# Side-chain swaps in a minibinder against a GNAT family acetyltransferase

The target is an acetyltransferase (GNAT) family protein from Actinomycetes.

Target sequence: MRSAERQPTTGVRVVPWTGDQFGDRVDEAMAIYVAAMGYPEYTGAQRAVSARKHVAHEGFACRAALLPDDTLVGFAYGYTTAPGQWWHDLVRRALAREHNTEWLDDAFELSELHVLPEHQGAGLGREVLLSLAGSLAHRAVLLSTPDSDTRAFRMYRSLGFVDLARNYLFPGDARPFAVLGASLPLTTATAD

Starting binder sequence: MEPLSDNEIEAVYVVAERAKRDPEARQKLEELKDLYDAGDFDELKRELREFIRQQMGFFIFED

Modelled complex:
């Protein structure tokens, strides 16, 4: 009987990727998105279009989780949130109702964080997020996530994210979302 | 007589405001107007929702 507990995190390297490096492998990243979300395969190509646009945003930052053979098994990216960006402007509406708009003044928008299903449950998503957040000079990191008791939601809370808005319906979308934020540096962040 | 909900009407306003400075949003708004004039409201709602989601890069982490 062999324990595999250390294999998913042992030998996995979490490294910075430039926008060019991410762009070169964006289809692999979106395949992880599709697998992690359980979405139809065609959604990966749709997200790749958006992700390529995000690479050009000011403050773009990315972390990739790689096996020793360079296989991509997880990633996260975001950029500096700024007026005029779609997410920024829509989230500002939610935050204004809660008197939380100052959280947008110097913030990193976490746009994607995914881990291949077979590598989930071993803390890799947390490790990728902490590595990315640890590199940031912004006052805060912000994200939106379904307003339900998911494993991801609990992970964000455990890292010090607080509710900036709850039960928010993005225009055109009937699913309720929460907007969460954490001051940087993350207080629970420790050496890898 | 409510072919669009309040939330969907808000989404139209979001796209219309963007169309003032964003050619992609302007083109989408014209397409949405054509669907409205044709009475294709189910298609209008779907395209409106998908366009905004695409523009935001709207993703959800599952660990």
């Amino acid at each position: 009987m062999r324990s595999a507990e250390r294999q998913p995190t042992t030998g996995v390297r979490v490294v910075p990727w430039t926008g060019d490096q991410f762009g070169d492998r964006v289809d692999e990243a979106m395949a992880i998105y599709v697998a992690a979300m359980g979405y139809p395969e065609y959604t990966g190509a749709q997200r790749a279009v958006s992700a390529r646009k995000h690479v050009a945003h000011e403050g773009f930052a990315c972390r990739a989780a790689l096996l020793p053979d360079d296989t991509l098994v997880g990633f996260a990216y975001g950029y500096t949130t700024a007026p005029g960006q779609w997410w920024h402007d829509l989230v500002r509406r939610a935050l204004a109702r809660e008197h939380n708009t100052e959280w947008l003044d110097d913030a990193f928008e976490l746009s994607e964080l995914h881990v291949l299903p077979e590598h989930q449950g071993a803390g890799l998503g947390r490790e990728v997020l902490l590595s990315l957040a640890g590199s940031l000079a912004h006052r805060a990191v912000l994200l939106s996530t379904p307003d339900s008791d998911t494993r991801a939601f609990r992970m964000y809370r455990s890292l010090g994210f607080v509710d900036l808005a709850r039960n928010y319906l993005f225009p055109g979308d009937a699913r309720p979302f929460a907007v969460l934020g954490a001051s940087l540096p993350l207080t629970t962040a420790t050496a890898d | 007589m409510e072919p669009l909900s309040d939330n969907e009407i808000e989404a139209v306003y979001v796209v219309a405001e963007r169309a003032k400075r964003d050619p992609e949003a302007r083109q989408k708004l014209e397409e949405l107007k054509d669907l409205y004039d044709a009475g294709d409201f189910d298609e209008l709602k779907r395209e409106l929702r998908e366009f905004i989601r695409q523009q935001m890069g709207f993703f959800i982490f599952e660990d």

All structures here were computed, and every effect on binding comes from a calculated assessment of the interface rather than from an experiment.

## Step 1: A25R and D63E

Binder A25, in helix 2, grazed target W86. At the binder's C-terminus, D63 lay against target R151 and made a backbone hydrogen bond with it.

The modelled interface deteriorated sharply, so the starting design remained the parent, the best design so far on which each step builds. The variant could not be placed reliably, and neither swap can be blamed individually.

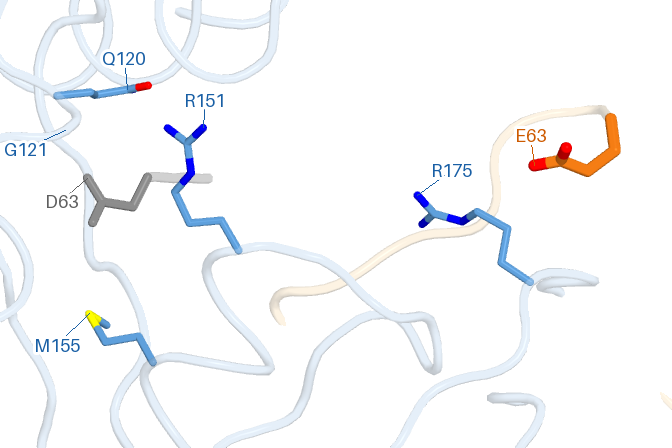
D63E overlaid on the parent's pose near target Q120, R151 and M155, with the old side chain gray, the new one orange and target residues blue. Dashes in these pictures mark polar contacts in a single prediction; some don't hold up in repeat predictions, and the text doesn't count them.

## Step 2: R18M

In binder helix 1, R18 rested on target W86, hydrogen-bonded to the backbone of G84 and Q85, and formed a salt bridge with D89.

Predicted binding was weaker, and the swap was dropped. Methionine kept the W86 contact but none of the polar ones, while binder R49 lost its packing against target G172. A nonpolar chain alone probably cannot satisfy this partly polar site.

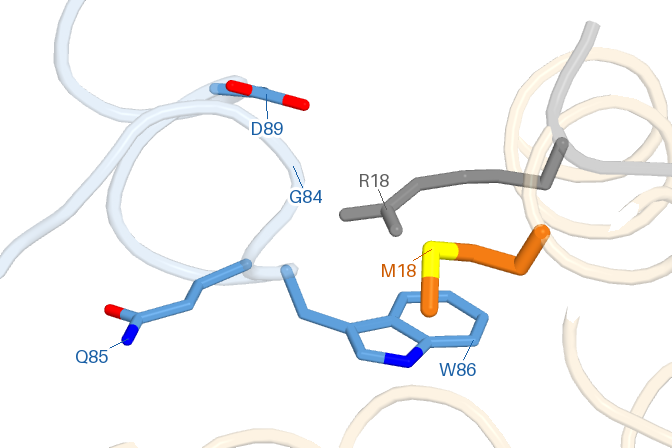
R18M beside target G84, Q85, W86 and D89.

## Step 3: R18L and Q54R

Binder R18, with its links to target G84, Q85, W86 and D89, became leucine. Q54, in binder helix 3, had a backbone hydrogen bond to target S50.

The pair brought a large predicted loss and was discarded. No dependable binding arrangement emerged. Leucine, like methionine, lacks a polar tip, but Q54R may also have contributed.

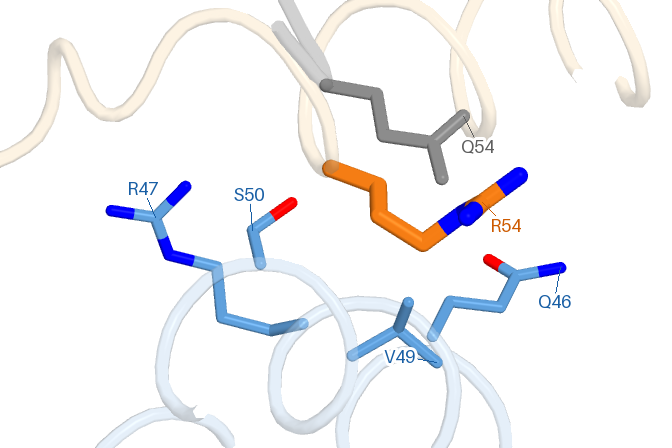
Q54R among target Q46, R47, V49 and S50.

## Step 4: F51M and F59I

Binder F51, in helix 3, leaned on target W86. F59, in the binder's C-terminal tail, contacted target R47, S111 and E112.

This variant came out far behind in the prediction and was set aside. Its placement was too uncertain to show which ring, if either, was missed.

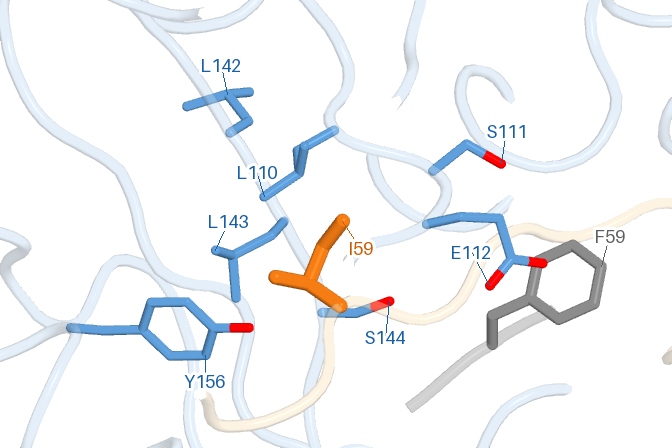
F59I overlaid on the parent's pose near target S111, E112 and S144.

## Step 5: E10W

E10, in binder helix 1, formed a salt bridge with target R93 and lay against P171.

Predicted binding was much weaker, and glutamate stayed. The model found no convincing complex. Tryptophan removes the charge that complements R93 and adds considerable bulk, either of which could explain the result.

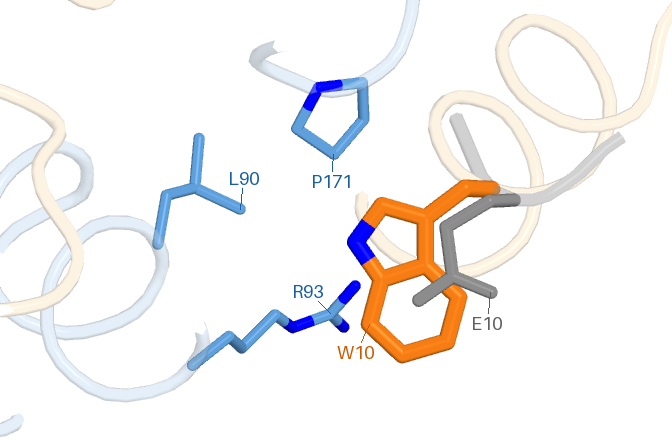
E10W overlaid on the parent's pose beside target L90, R93 and P171.

## Step 6: D22E and I60R

Binder D22, in the loop after helix 1, only brushed target W86. I60, in the tail, sat against target M37 and P146.

The modelled interface improved, and both swaps passed into the new parent. E22 hydrogen-bonded to W86, plausibly because glutamate reaches farther than aspartate, while R60 kept only a faint contact with M37. Binder I52 gained packing against target P171, but the hydrogen bonds from binder Q55 to target W86 and from binder E62 to target Q120 disappeared. With such mixed changes, neither swap can take the credit alone.

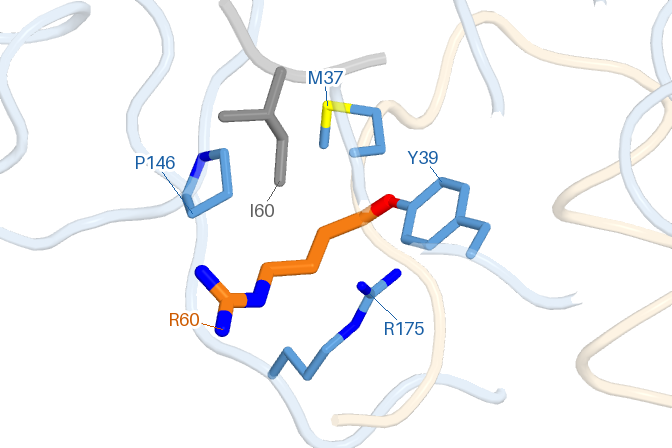
I60R near target M37, Y39, P146 and R175, with the old binder overlaid on the new pose.

## Step 7: Q55K and F59G

Q55, in binder helix 3, rested against target W86. Binder F59 now contacted target M37, S111 and E112.

A large predicted loss followed, leaving the parent unchanged. There was no trustworthy structure to inspect, and this step alone could not separate the added charge from the removed ring.

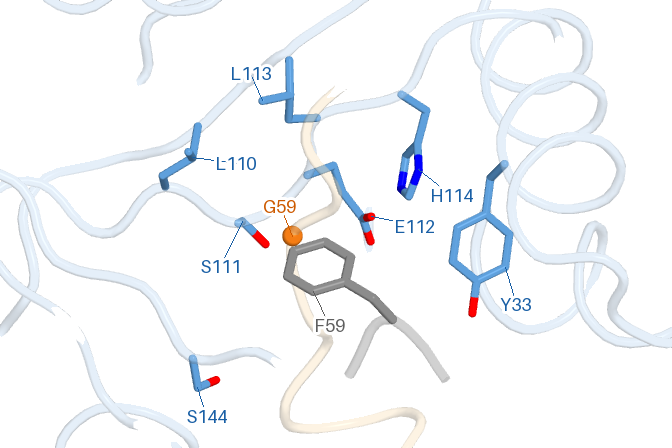
F59G overlaid on the parent's pose near target Y33, S111, E112 and H114.

## Step 8: F51A and R53Y

Binder F51 touched target W86. Nearby in helix 3, binder R53 formed a salt bridge with target D173 while sitting close to the positively charged R175.

The pair fell far behind in the prediction and was rejected. The binder's position was unresolved. As in step 4, losing the ring beside W86 may have mattered, but F51 was never changed alone.

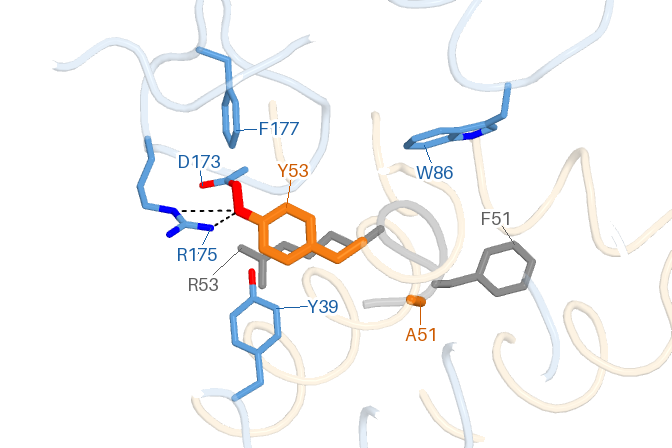
R53Y and F51A with target Y39, W86, D173 and R175.

## Step 9: Q55K

Binder Q55, lying against target W86, was now replaced on its own.

The modelled interface deteriorated severely, so glutamine was retained. Again the binder could not be positioned with certainty. Lysine may be unwelcome because it replaces a neutral amide with a positive charge near target K53. This swap was enough to account for step 7, leaving the effect of F59G open.

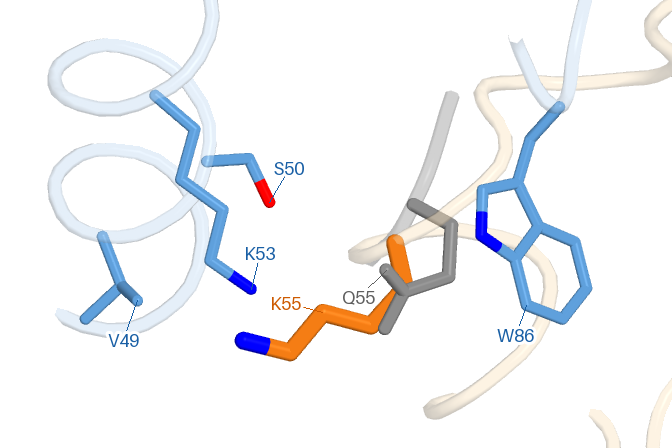
Q55K overlaid on the parent's pose beside target V49, S50, K53 and W86.

## Step 10: F58P

F58, in the binder's tail, nestled against target F170, D173 and F177.

The result was a large predicted loss, and the parent stood. No reliable complex was obtained. Proline removes the aromatic ring, restricts the backbone and lacks an amide hydrogen, any of which might disturb the tail's fit.

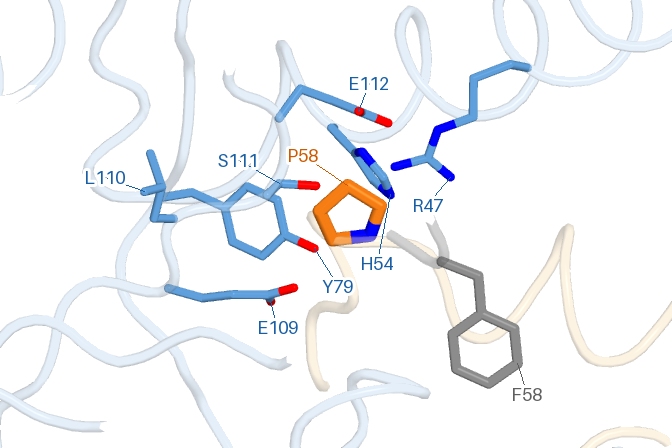
F58P overlaid on the parent's pose, with target R47, H54, Y79 and E112.

## Step 11: R18Y and I52M

Binder R18 still touched target W86, hydrogen-bonded to the G84 and Q85 backbone, and paired with D89. I52, in binder helix 3, contacted target P171.

Predicted binding was stronger, and this variant became the parent. Y18 preserved the backbone hydrogen bonds, lay against G84 and W86, and hydrogen-bonded to D89. M52 reached both W86 and P171. Binder Q55 regained its hydrogen bond to W86, while binder R49 lost its packing against target G172.

Unlike methionine and leucine, tyrosine shares arginine's combination of a flat surface and a hydrogen-bond donor. That may be what position 18 needs, although the gain cannot be divided between the two swaps.

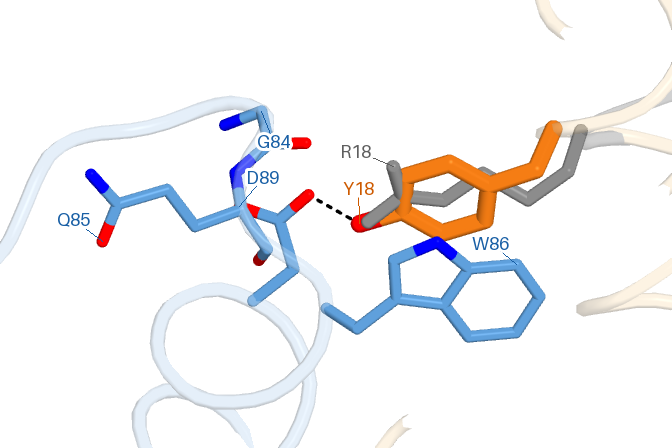
R18Y beside target G84, Q85, W86 and D89.

## Step 12: E10Y and R49S

Binder E10 held its salt bridge with target R93 and its contact with P171. R49, in binder helix 3, only skimmed target G172.

The variant came out behind in the prediction and was not kept. Y10 touched R93 and P171 and hydrogen-bonded to R93, while S49 bonded to the G172 backbone. Together with step 5, this suggests that an aromatic ring is a poor substitute for the negative charge, though R49S clouds the comparison.

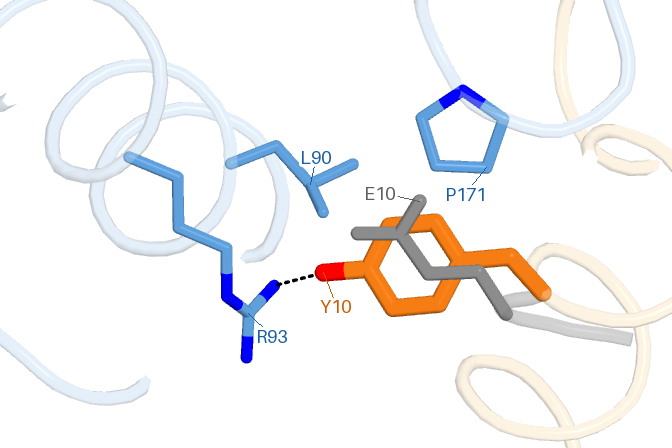
E10Y beside target L90, R93 and P171.

## Step 13: V15Y and F58Y

V15, in binder helix 1, made marginal contact with target W86. In this parent's model, binder F58 lay against target Y33.

Predicted binding became far weaker, and both swaps were abandoned. The resulting arrangement was too doubtful to interpret. Crowding at position 15 and a poorly accommodated hydroxyl at 58 are both possible.

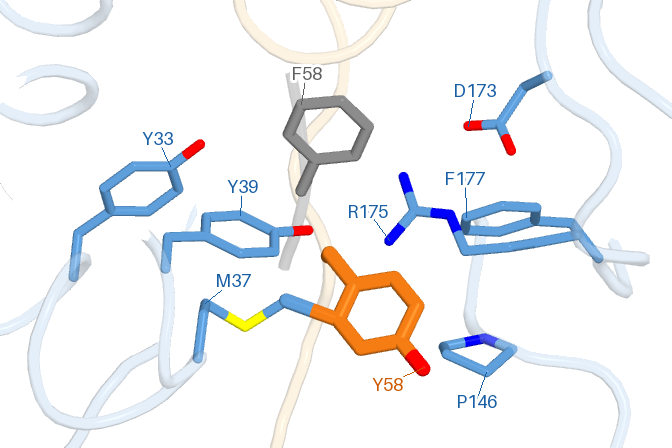
F58Y among target Y33, M37, Y39, D173 and F177.

## Step 14: N7Q

Binder N7, early in helix 1, touched target P171 and hydrogen-bonded to the backbone of G172 and D173.

The modelled interface deteriorated, so asparagine stayed. Q7 bonded to the backbone of F170 and D173 but lost the P171 contact. Binder Q54 gained a backbone hydrogen bond to target R47, and binder F58 gained contact with D173, evidently without compensating. The shorter amide probably fits this target loop more snugly.

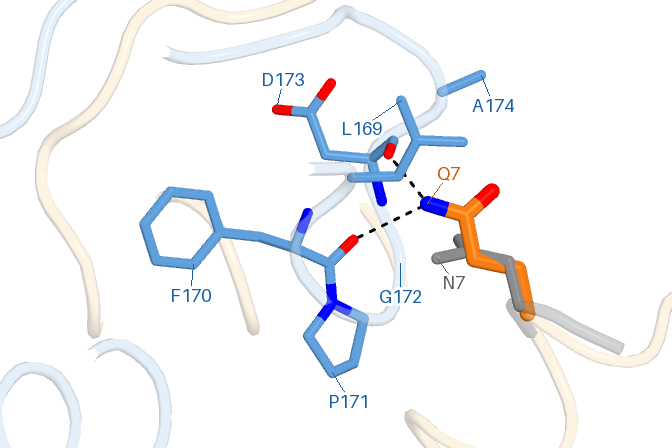
N7Q beside target F170, P171, G172 and D173.

## Step 15: E62F

E62, near the end of the binder's tail, had no persistent target contact in this parent.

Predicted binding was essentially unchanged, and the parent was kept. F62 found no lasting partner either, although binder Q54 gained a backbone hydrogen bond to target R47. A hydrophobic ring presumably adds little without a surface to cover.

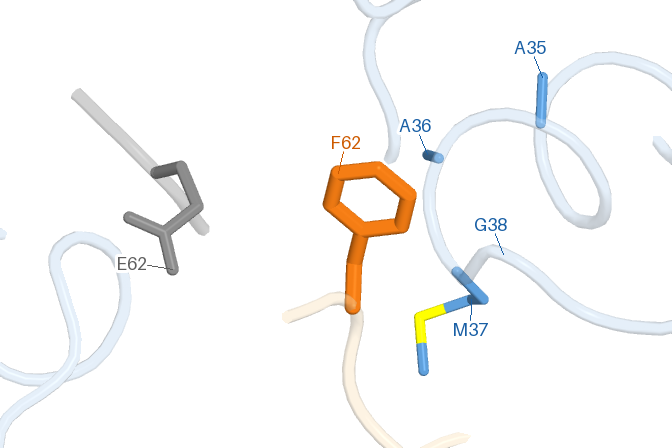
E62F near target A35, A36, M37 and G38, with the old binder overlaid on the new pose.

## Step 16: F59G

Binder F59, now resting against target E112, was changed to glycine with no accompanying swap.

This gave a predicted gain and was carried forward. G59 only lightly contacted target M37, S144, T145, P146 and F177. Elsewhere, binder E50 gained a hydrogen bond to target Q46, while binder M52 and R53 reached target G172 and Y39, respectively. Target D173 lost its bonds to binder N7 and R53, and R53 moved away from the like charge of target R175.

Glycine's small size and flexibility may have let the tail and helix 3 settle differently. Its earlier appearance alongside Q55K had therefore been a poor guide to its effect here.

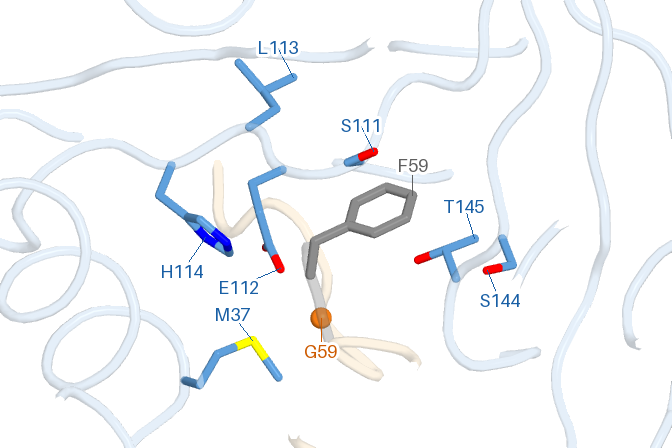
F59G near target M37, E112, S144 and T145.

## What this target wants from a binder

The best design carried R18Y, D22E, I52M, F59G and I60R. It came out far ahead of the start in the prediction, with a confidently modelled interface.

Final binder sequence: MEPLSDNEIEAVYVVAEYAKREPEARQKLEELKDLYDAGDFDELKRELREFMRQQMGFGRFED

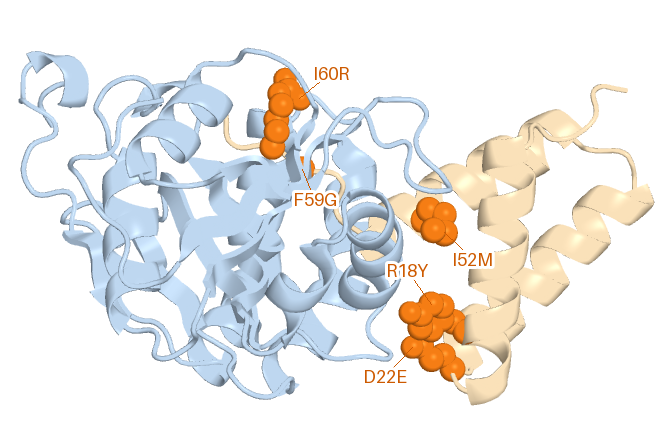
The final complex, with the target pale blue, the binder pale orange and the side chains that differ from the start as orange spheres.

The predictions favor covering target W86, L90 and P171 with nonpolar side chains, supplied here by binder A11, V14, F51, M52 and M56. Around that patch, they favor specific polar partners on the binder: a short amide at 7 for the target backbone around P171, a negative charge at 10 for R93, and a flat hydrogen-bond donor at 18 for Q85 and D89. Binder E22 and Q55 both hydrogen-bonded to W86.

In the tail, the predictions favor phenylalanine at 58, against target F170 and F177, and glycine at 59. Binder F61 occupied a largely hydrophobic site including target L113, V115, A152 and M155, but was never swapped, so its importance rests on the structure alone. The same holds for A11, V14 and M56.

The predictions argue against aromatic residues at binder position 10, purely nonpolar chains at 18, a longer amide at 7, lysine at 55 and proline at 58. Changes made only in pairs, including those at 22, 51, 52 and 60, remain less certain guides.